# A minibinder at the surface of FliS

The starting design is a helical minibinder of 78 residues that lays three of its helices against FliS, a flagellar secretion chaperone from Paenibacillaceae.

Starting design: QSEFLKSLSGENSPGYKEAKEIIDEIREIVEYIEEAVENGEMDIEPEELLEILAFKGIKKLTKEEREKLVLRLLFGED

Target sequence: MNGQAQQAYLQMQVKTASPGELTLMLYNGCIRFMKQAQHCIETRDYAGKNQYIQKAQNIIEELLITLDPQYEISANLADLYRFMQSQLVEANIRLQVDSLQSCINLMTELKDTWAEAVKLARANAPVQEQA

Predicted starting complex, target first:
Amino acid sequence: MNGQAQQAYLQMQVKTASPGELTLMLYNGCIRFMKQAQHCIETRDYAGKNQYIQKAQNIIEELLITLDPQYEISANLADLYRFMQSQLVEANIRLQVDSLQSCINLMTELKDTWAEAVKLARANAPVQEQA
Amino acid sequence: QSEFLKSLSGENSPGYKEAKEIIDEIREIVEYIEEAVENGEMDIEPEELLEILAFKGIKKLTKEEREKLVLRLLFGED
């Protein structure tokens, strides 16, 4: 499947996704960008590395902006996102694959936890929410 | 690479342990709610669960605004 066909499929998924599913798509997209940046570092593609790190940073910034400060856990999530941003800056400046890998690991664990929450919400939603 | 240099990056960097603890706390909260719902001790709305996990901002946008934002972030030209 070429890039245009895959992009069209993902765009259709966005149009049908719930808010929880959209967040999950952002986590997955961020992970993909970080893995692509990791590959760019390994192949000395510095323009590509900068572009993919920037795309990952854009997603994390949006996640940070959307936090609700009324909840105690939001402060903890903000700390997590800021740590990931610091590691992306270090990876970009110092070409450190390990800093990218730590972000990939953390975001993957967060994504898996979020996927559990989304699955739970779907299983227990009222009928009209499942429709 | 020396073990010392590896100890200063990645999972050994300052703050990684704290970041991991935050994720573990979120996981414990989700698991607790899952058990309570499964046991019939809690009847929580899907959106309330996600708001507990700080999902508010994306929900505030209209459906069209969410779509445009996510598409820009994932396929991003602008």

Binder helix 2 runs along target Leu80, Phe83, Leu106, Glu109 and Thr113. Helix 3 meets target Trp114 and the loop around target Asp68, while helix 4 covers target Val14, Leu22, Leu26 and Glu62. All structures and outcomes here are computed estimates of the interface and its quality, untested by experiment.

Each round makes one or two replacements in the parent sequence, meaning the best design so far. Residues belong to the binder unless identified as the target's.

## Contacts along helices 2, 3 and 4

Round 1 pairs Lys63Pro with Leu69Val and scores level with the parent sequence, which stays in place. In helix 4, proline gives up the hydrogen bond from Lys63 to the backbone of target Lys15, while valine still rests against target Glu62. Neither that bond nor the longer leucine appears essential.

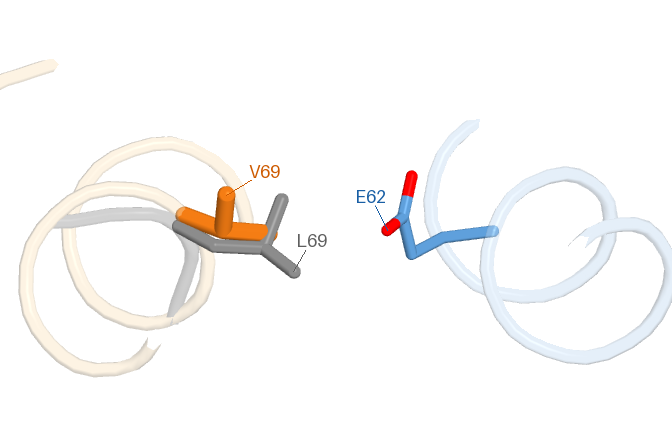
Leu69Val beside target Glu62, with the old side chain in gray, the new one in orange and the target in blue. Dashes in these pictures mark polar contacts in a single prediction; the text counts only contacts that most of the models share.

Round 2 introduces Arg27Lys and Lys56Ala, which together are expected to enhance affinity. Lys27 in helix 2 preserves the salt bridge to target Glu109 and adds contact with target Thr113. Ala56 in helix 3 loses the salt bridge to target Asp68 and only grazes the surface, while Leu50 gains target Ala121. The benefit cannot be assigned to either replacement alone, and both are carried forward.

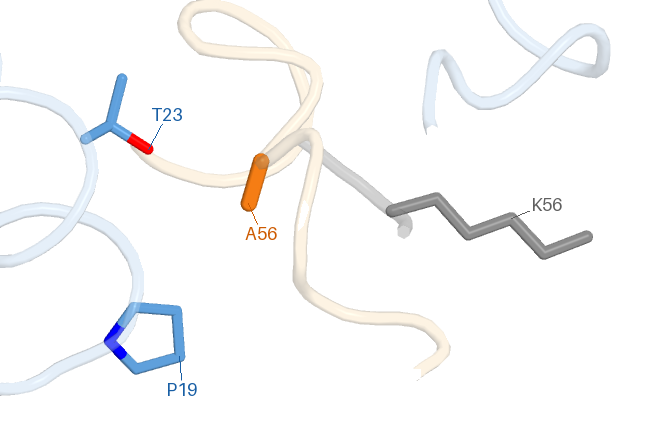
Lys56Ala near target Pro19 and Thr23, with the old binder laid onto the new pose.

In round 3, Lys27Arg with Phe55Asp gives a poorer predicted binder. In the parent sequence, Lys27 pairs with target Glu109 and Phe55 touches target Leu77, but the variant cannot be placed reliably, so its contacts are unknown. A charge near that leucine may be costly in this setting, although undoing the earlier change at position 27 could also matter. Both are discarded.

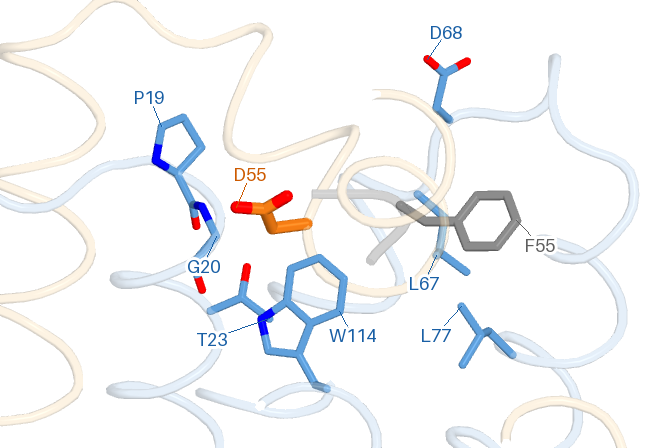
Phe55Asp laid onto the earlier design's pose, near target Thr23, Asp68, Leu77 and Trp114.

Round 4 combines Phe55Leu and Ala56Leu and scores below the parent sequence. Position 55 trades target Leu77 for target Tyr71, and Leu56 reaches target Ile73 and Trp114, while Leu50 loses its contact with that tryptophan. Helix 3 may be seated less well, and a new salt bridge from Arg72 to target Glu62 does not rescue the pair, which is dropped.

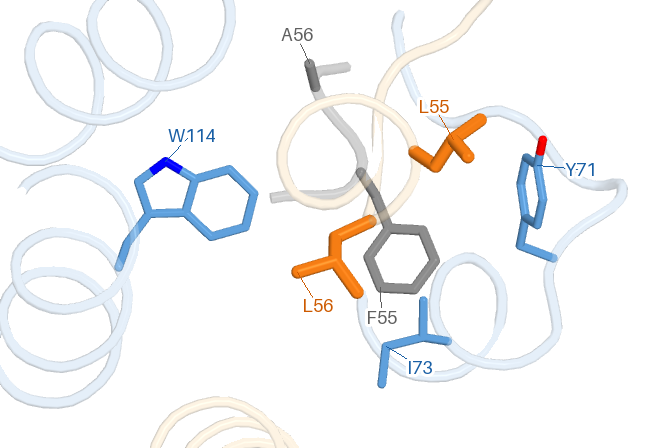
Phe55Leu and Ala56Leu with target Tyr71, Ile73 and Trp114, the old binder laid onto the new pose.

## Helix 4 and the first turns of helix 2

Round 5 tries Pro14Leu and Leu71Tyr, leaving predicted affinity about the same. Loop position 14 loses its faint contact with target Phe83. In helix 4, Leu71 lies against target Gln11 and Val14, whereas tyrosine hydrogen-bonds to target Gln7 and Gln11. Such bonds may simply replace bonds to water, for little net gain. Neither replacement is kept.

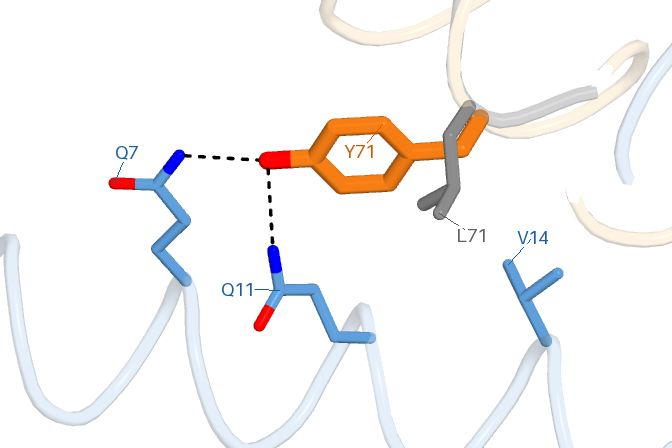
Leu71Tyr among target Gln7, Gln11 and Val14.

Ile23Val and Glu67Val, in round 6, also score alongside the parent sequence. The shorter Val23 retains target Leu80 and Glu109 but no longer reaches target Leu106. Val67 covers target Val14 and Lys15 as the glutamate does. Elsewhere Lys20 picks up target Leu106, perhaps compensating, and Lys27 loses its salt bridge. The pair is set aside.

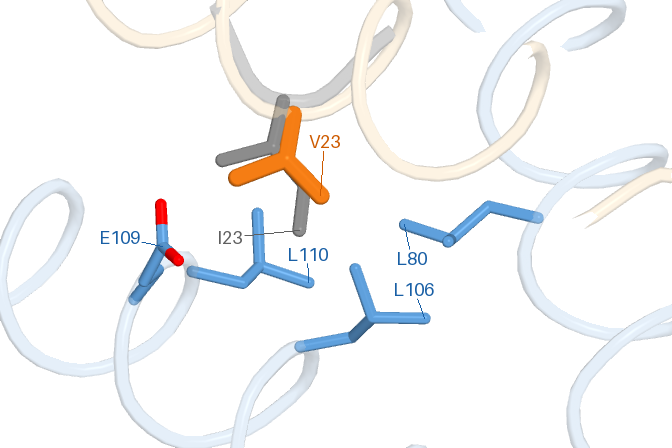
Ile23Val facing target Leu80, Leu106, Glu109 and Leu110.

Round 7 brings Pro14Ile and Ile22Val, a pair expected neither to help nor to hurt. Ile14 settles against target Asp79 and Phe83, where proline makes only glancing contact with the latter. Val22 keeps target Asn76 and also meets target Leu80. The added contacts bring no evident advantage, so the parent sequence stands.

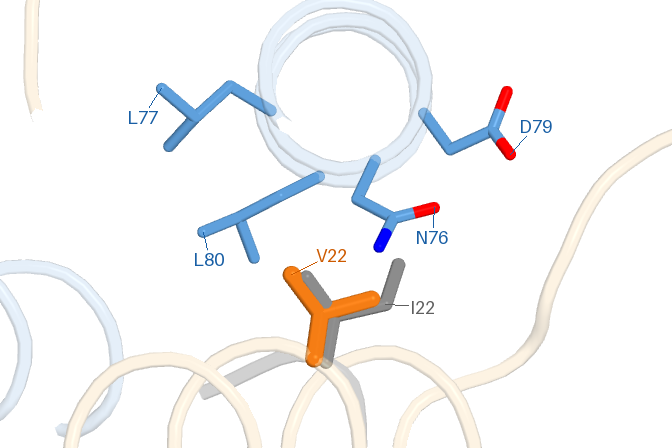
Ile22Val beside target Asn76, Leu77, Asp79 and Leu80.

## The end of helix 3 and the flanking helices

With Gly57Gln and Arg66Tyr, round 8 yields a better predicted binder. Gly57 only brushes the target, but glutamine extends among target Thr23, Leu63, Leu67, Tyr81 and Trp114. It hydrogen-bonds to target Thr66 and Tyr81 and to the backbone of target Leu63, and neighboring Ala56 gains a backbone bond to target Asp68.

In helix 4, Tyr66 keeps the arginine's contact with target Leu22, adds target Leu26 and hydrogen-bonds to target Thr23. Both new side chains plausibly suit a surface that mixes nonpolar patches with polar partners. Their contributions are not separated, and both enter the parent sequence.

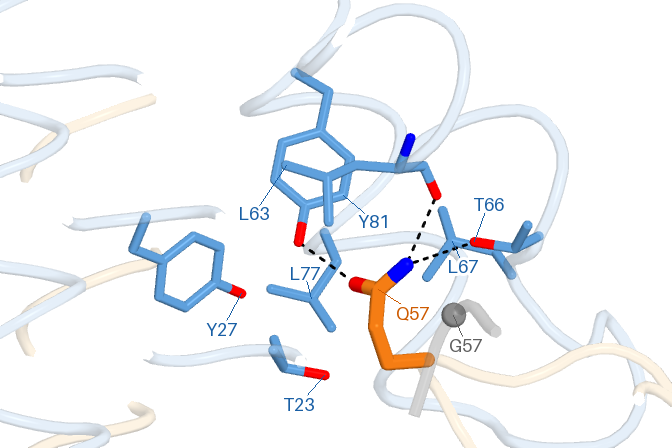
Gly57Gln among target Thr23, Leu63, Thr66, Leu67 and Tyr81.

Round 9 tests Ile22Glu and Leu53Asp, and the score hardly moves. Glu22 gives up target Leu80 and hydrogen-bonds to target Asn76, but sits near the like charge of target Asp79. Asp53 exchanges packing against target Ala117 for a bond to the backbone of target Gly20. The polar gains may offset the lost packing, and neither replacement is retained.

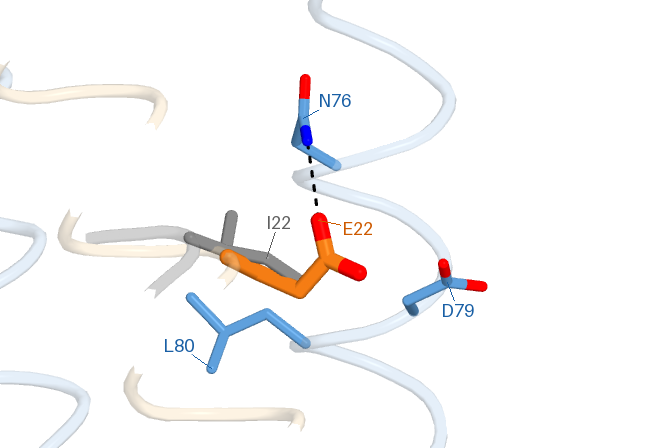
Ile22Glu next to target Asn76, Asp79 and Leu80.

Phe55Asn and Leu73Ile give a comparable predicted binder in round 10. Phe55 by now only skims target Asp68 and Tyr71, so asparagine, which lies against that tyrosine, probably sacrifices little. Ile73 holds target Ile59 and Glu62 but loses target Leu26 and Asn58, while Val70 and Leu74 gain contacts nearby. The parent sequence is unchanged.

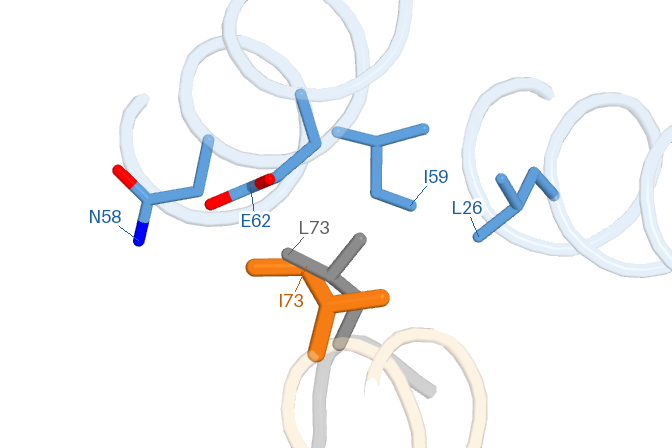
Leu73Ile against target Leu26, Asn58, Ile59 and Glu62.

Round 11 joins Phe55Asp to Gln57Pro, with no real change in expected affinity. Asp55 rests on target Tyr71. Proline retains target Thr23 and Trp114 but none of the glutamine's hydrogen bonds, a loss whose small effect the contacts do not explain. This cautions against crediting round 8 to those bonds alone. Aspartate at position 55, part of the poorer variant in round 3, is tolerated in this context. Neither replacement is adopted.

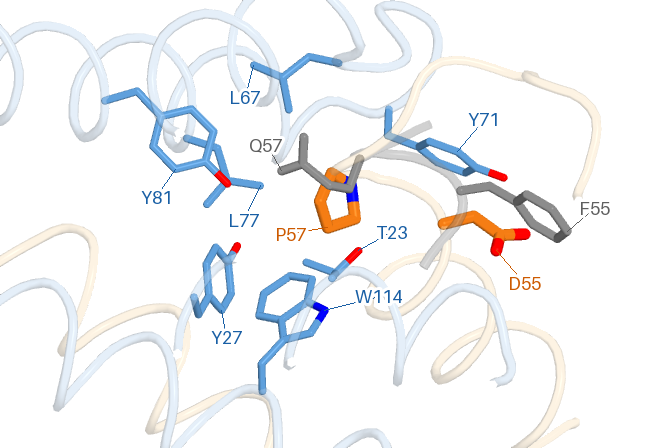
Gln57Pro and Phe55Asp with target Thr23, Tyr71, Tyr81 and Trp114.

Round 12 makes the single replacement Lys59Arg and ties with the parent sequence. In the loop after helix 3, Lys59 touches target Thr66 and Asp68 and forms a backbone hydrogen bond with the threonine. Arginine keeps only the aspartate contact, while Val70 gains target Met25. Exchanging one positive side chain for another offers no apparent benefit, so lysine stays.

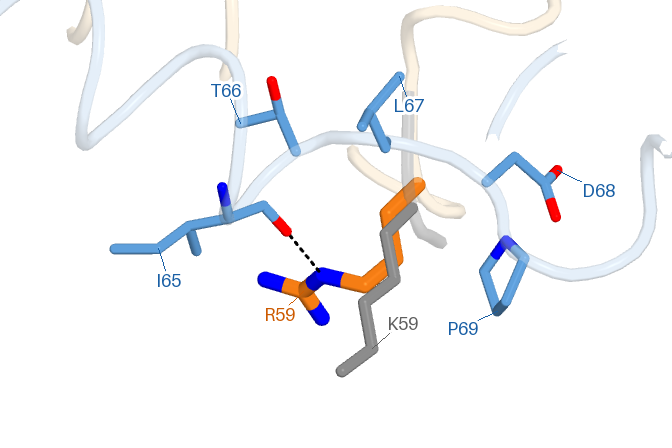
Lys59Arg beside the target stretch from Ile65 to Pro69.

Ala56Leu alone, in round 13, is equivalent by the score. Leucine preserves the backbone bond to target Asp68 and the contact with target Tyr71, and adds target Ile73. However, position 56 loses its bond to target Ser74, and Gln57 and Lys59 also shed hydrogen bonds. The extra packing may be balanced by this local disturbance, and alanine remains.

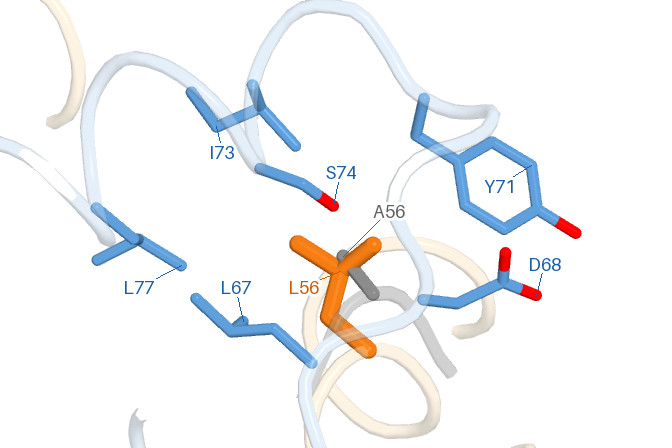
Ala56Leu near target Asp68, Tyr71, Ile73 and Ser74.

## The target's last helix and central loop

Round 14 makes Ala54Leu, which is expected to enhance affinity greatly. Alanine in helix 3 scarcely reaches target Gly20 and Trp114, whereas leucine fits against target Trp114, Ala117 and Val118. Met42 also gains target Asn124. Because the replacement comes alone, it can take the credit. The likely reason is that a larger nonpolar side chain buries a hydrophobic patch that alanine leaves underfilled. Leu54 is carried forward.

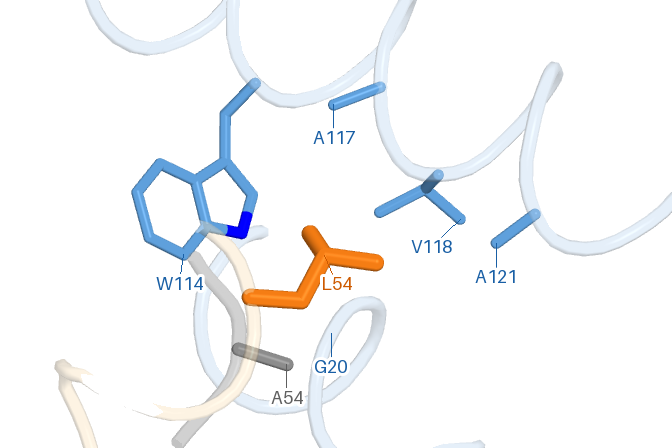
Ala54Leu with target Gly20, Trp114, Ala117, Val118 and Ala121.

Round 15 makes Ile23Trp, which is expected to reduce affinity greatly. Ile23 sits in helix 2 among target Leu80, Leu106 and Glu109, and with tryptophan there is no dependable model of the complex. Since the smaller valine is tolerated in round 6, a reasonable inference is that this site lacks room for a bulky double ring. Isoleucine stays.

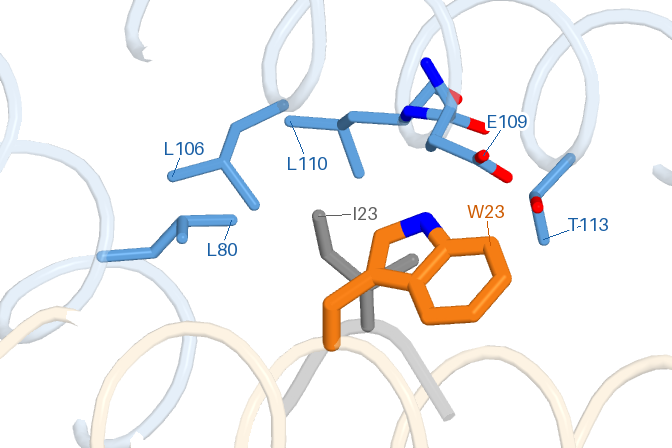
Ile23Trp with target Leu80, Leu106, Glu109, Leu110 and Thr113.

In round 16, Leu50Glu with Ala56Glu is inferior by the score. Leu50 covers target Ala117, Leu120 and Ala121, but glutamate finds no lasting contact. Glu56 loses the backbone bond to target Asp68 and only skirts that residue and target Tyr71. Lost hydrophobic burial and repulsion from the aspartate could each contribute. Both replacements are rejected.

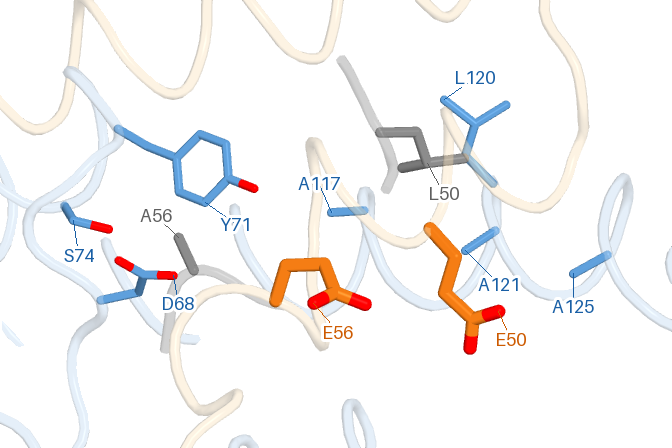
Ala56Glu and Leu50Glu with target Asp68, Tyr71, Ala117, Leu120 and Ala121.

Round 17 combines Lys59Gly and Leu71Arg and scores above the parent sequence. Glycine keeps the backbone bond to target Thr66 while shedding the lysine's packing. Arg71 retains target Val14 but leaves target Gln11, and Glu11 of the binder loses its bond to target Asn105. These losses do not explain the gain. Glycine might ease the loop's turn, or arginine might suit a partly exposed site. Both are kept.

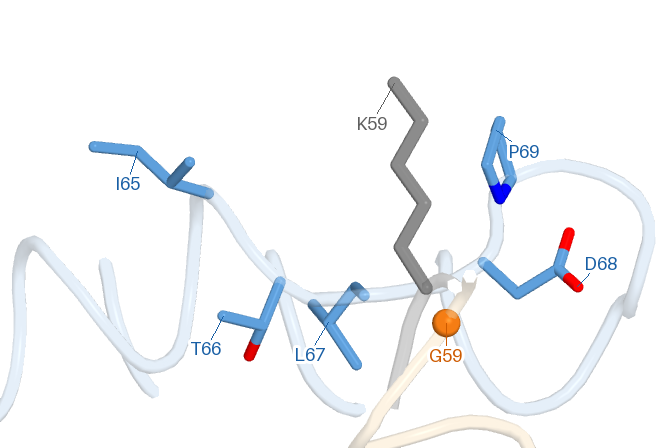
Lys59Gly alongside target Ile65, Thr66, Leu67, Asp68 and Pro69.

Round 18 pairs Val30Tyr with Phe55Ile and gives a far poorer predicted binder. Tyr30 keeps target Thr113 and Ala117 but loses target Glu116, and position 55 moves from target Gln130 and Ala131 to target Tyr71. Ile33 also loses target Leu120, and Gln57 loses target Thr23. Tyrosine may be too large for the close approach of helix 2, though its effect is not isolated. Neither replacement is kept.

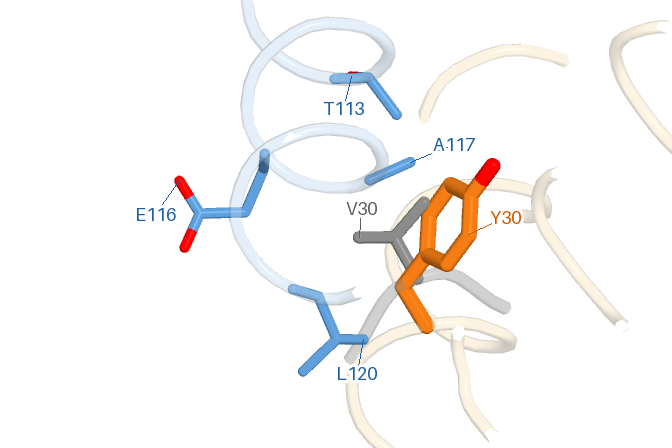
Val30Tyr facing target Thr113, Glu116, Ala117 and Leu120.

## The whole interface

The best design comes from round 17 and scores far above the start. It carries Arg27Lys, Ala54Leu, Lys56Ala, Gly57Gln, Lys59Gly, Arg66Tyr and Leu71Arg.

Final design: QSEFLKSLSGENSPGYKEAKEIIDEIKEIVEYIEEAVENGEMDIEPEELLEILLFAQIGKLTKEEYEKLVRRLLFGED

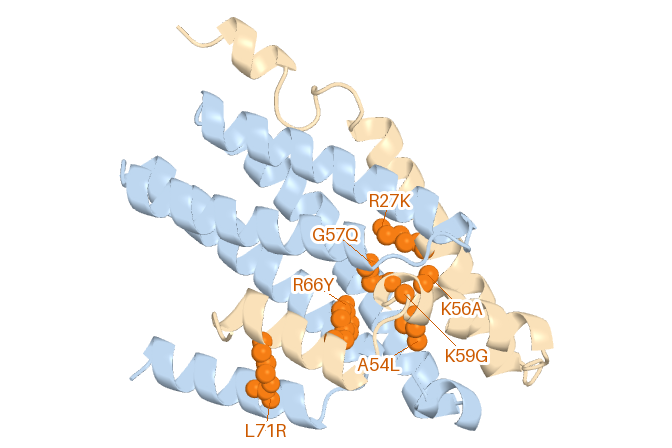
The final complex, with the target in pale blue, the binder in pale orange and side chains that differ from the start as orange spheres.

The predictions favor nonpolar side chains sized to fit along the target's last helix. The clearest case is leucine at position 54, against target Trp114, Ala117 and Val118. Leu50, Ile23 and Val30 extend this packing, and Lys27 supplies a positive partner for target Glu109.

Near target Thr66 and Asp68, the favored design has small residues at positions 56 and 59 that bond through their backbones. Glutamine at 57 reaches toward target Thr23 and Trp114, although its hydrogen bonds appear dispensable. In helix 4, Tyr66, Val70, Leu73 and Leu74 cover the patch around target Leu22 and Leu26, with Arg71 beside target Val14. Apart from Leu54, the retained replacements are supported only as pairs.

The predictions disfavor tryptophan at position 23, tyrosine at 30 combined with isoleucine at 55, and glutamates at 50 and 56 together. Positions 14 and 22 tolerate the alternatives tried, while results at 55 depend on context. Overall, they favor adding bulk where a hydrophobic patch is underfilled and keeping compact side chains where the helices already meet closely.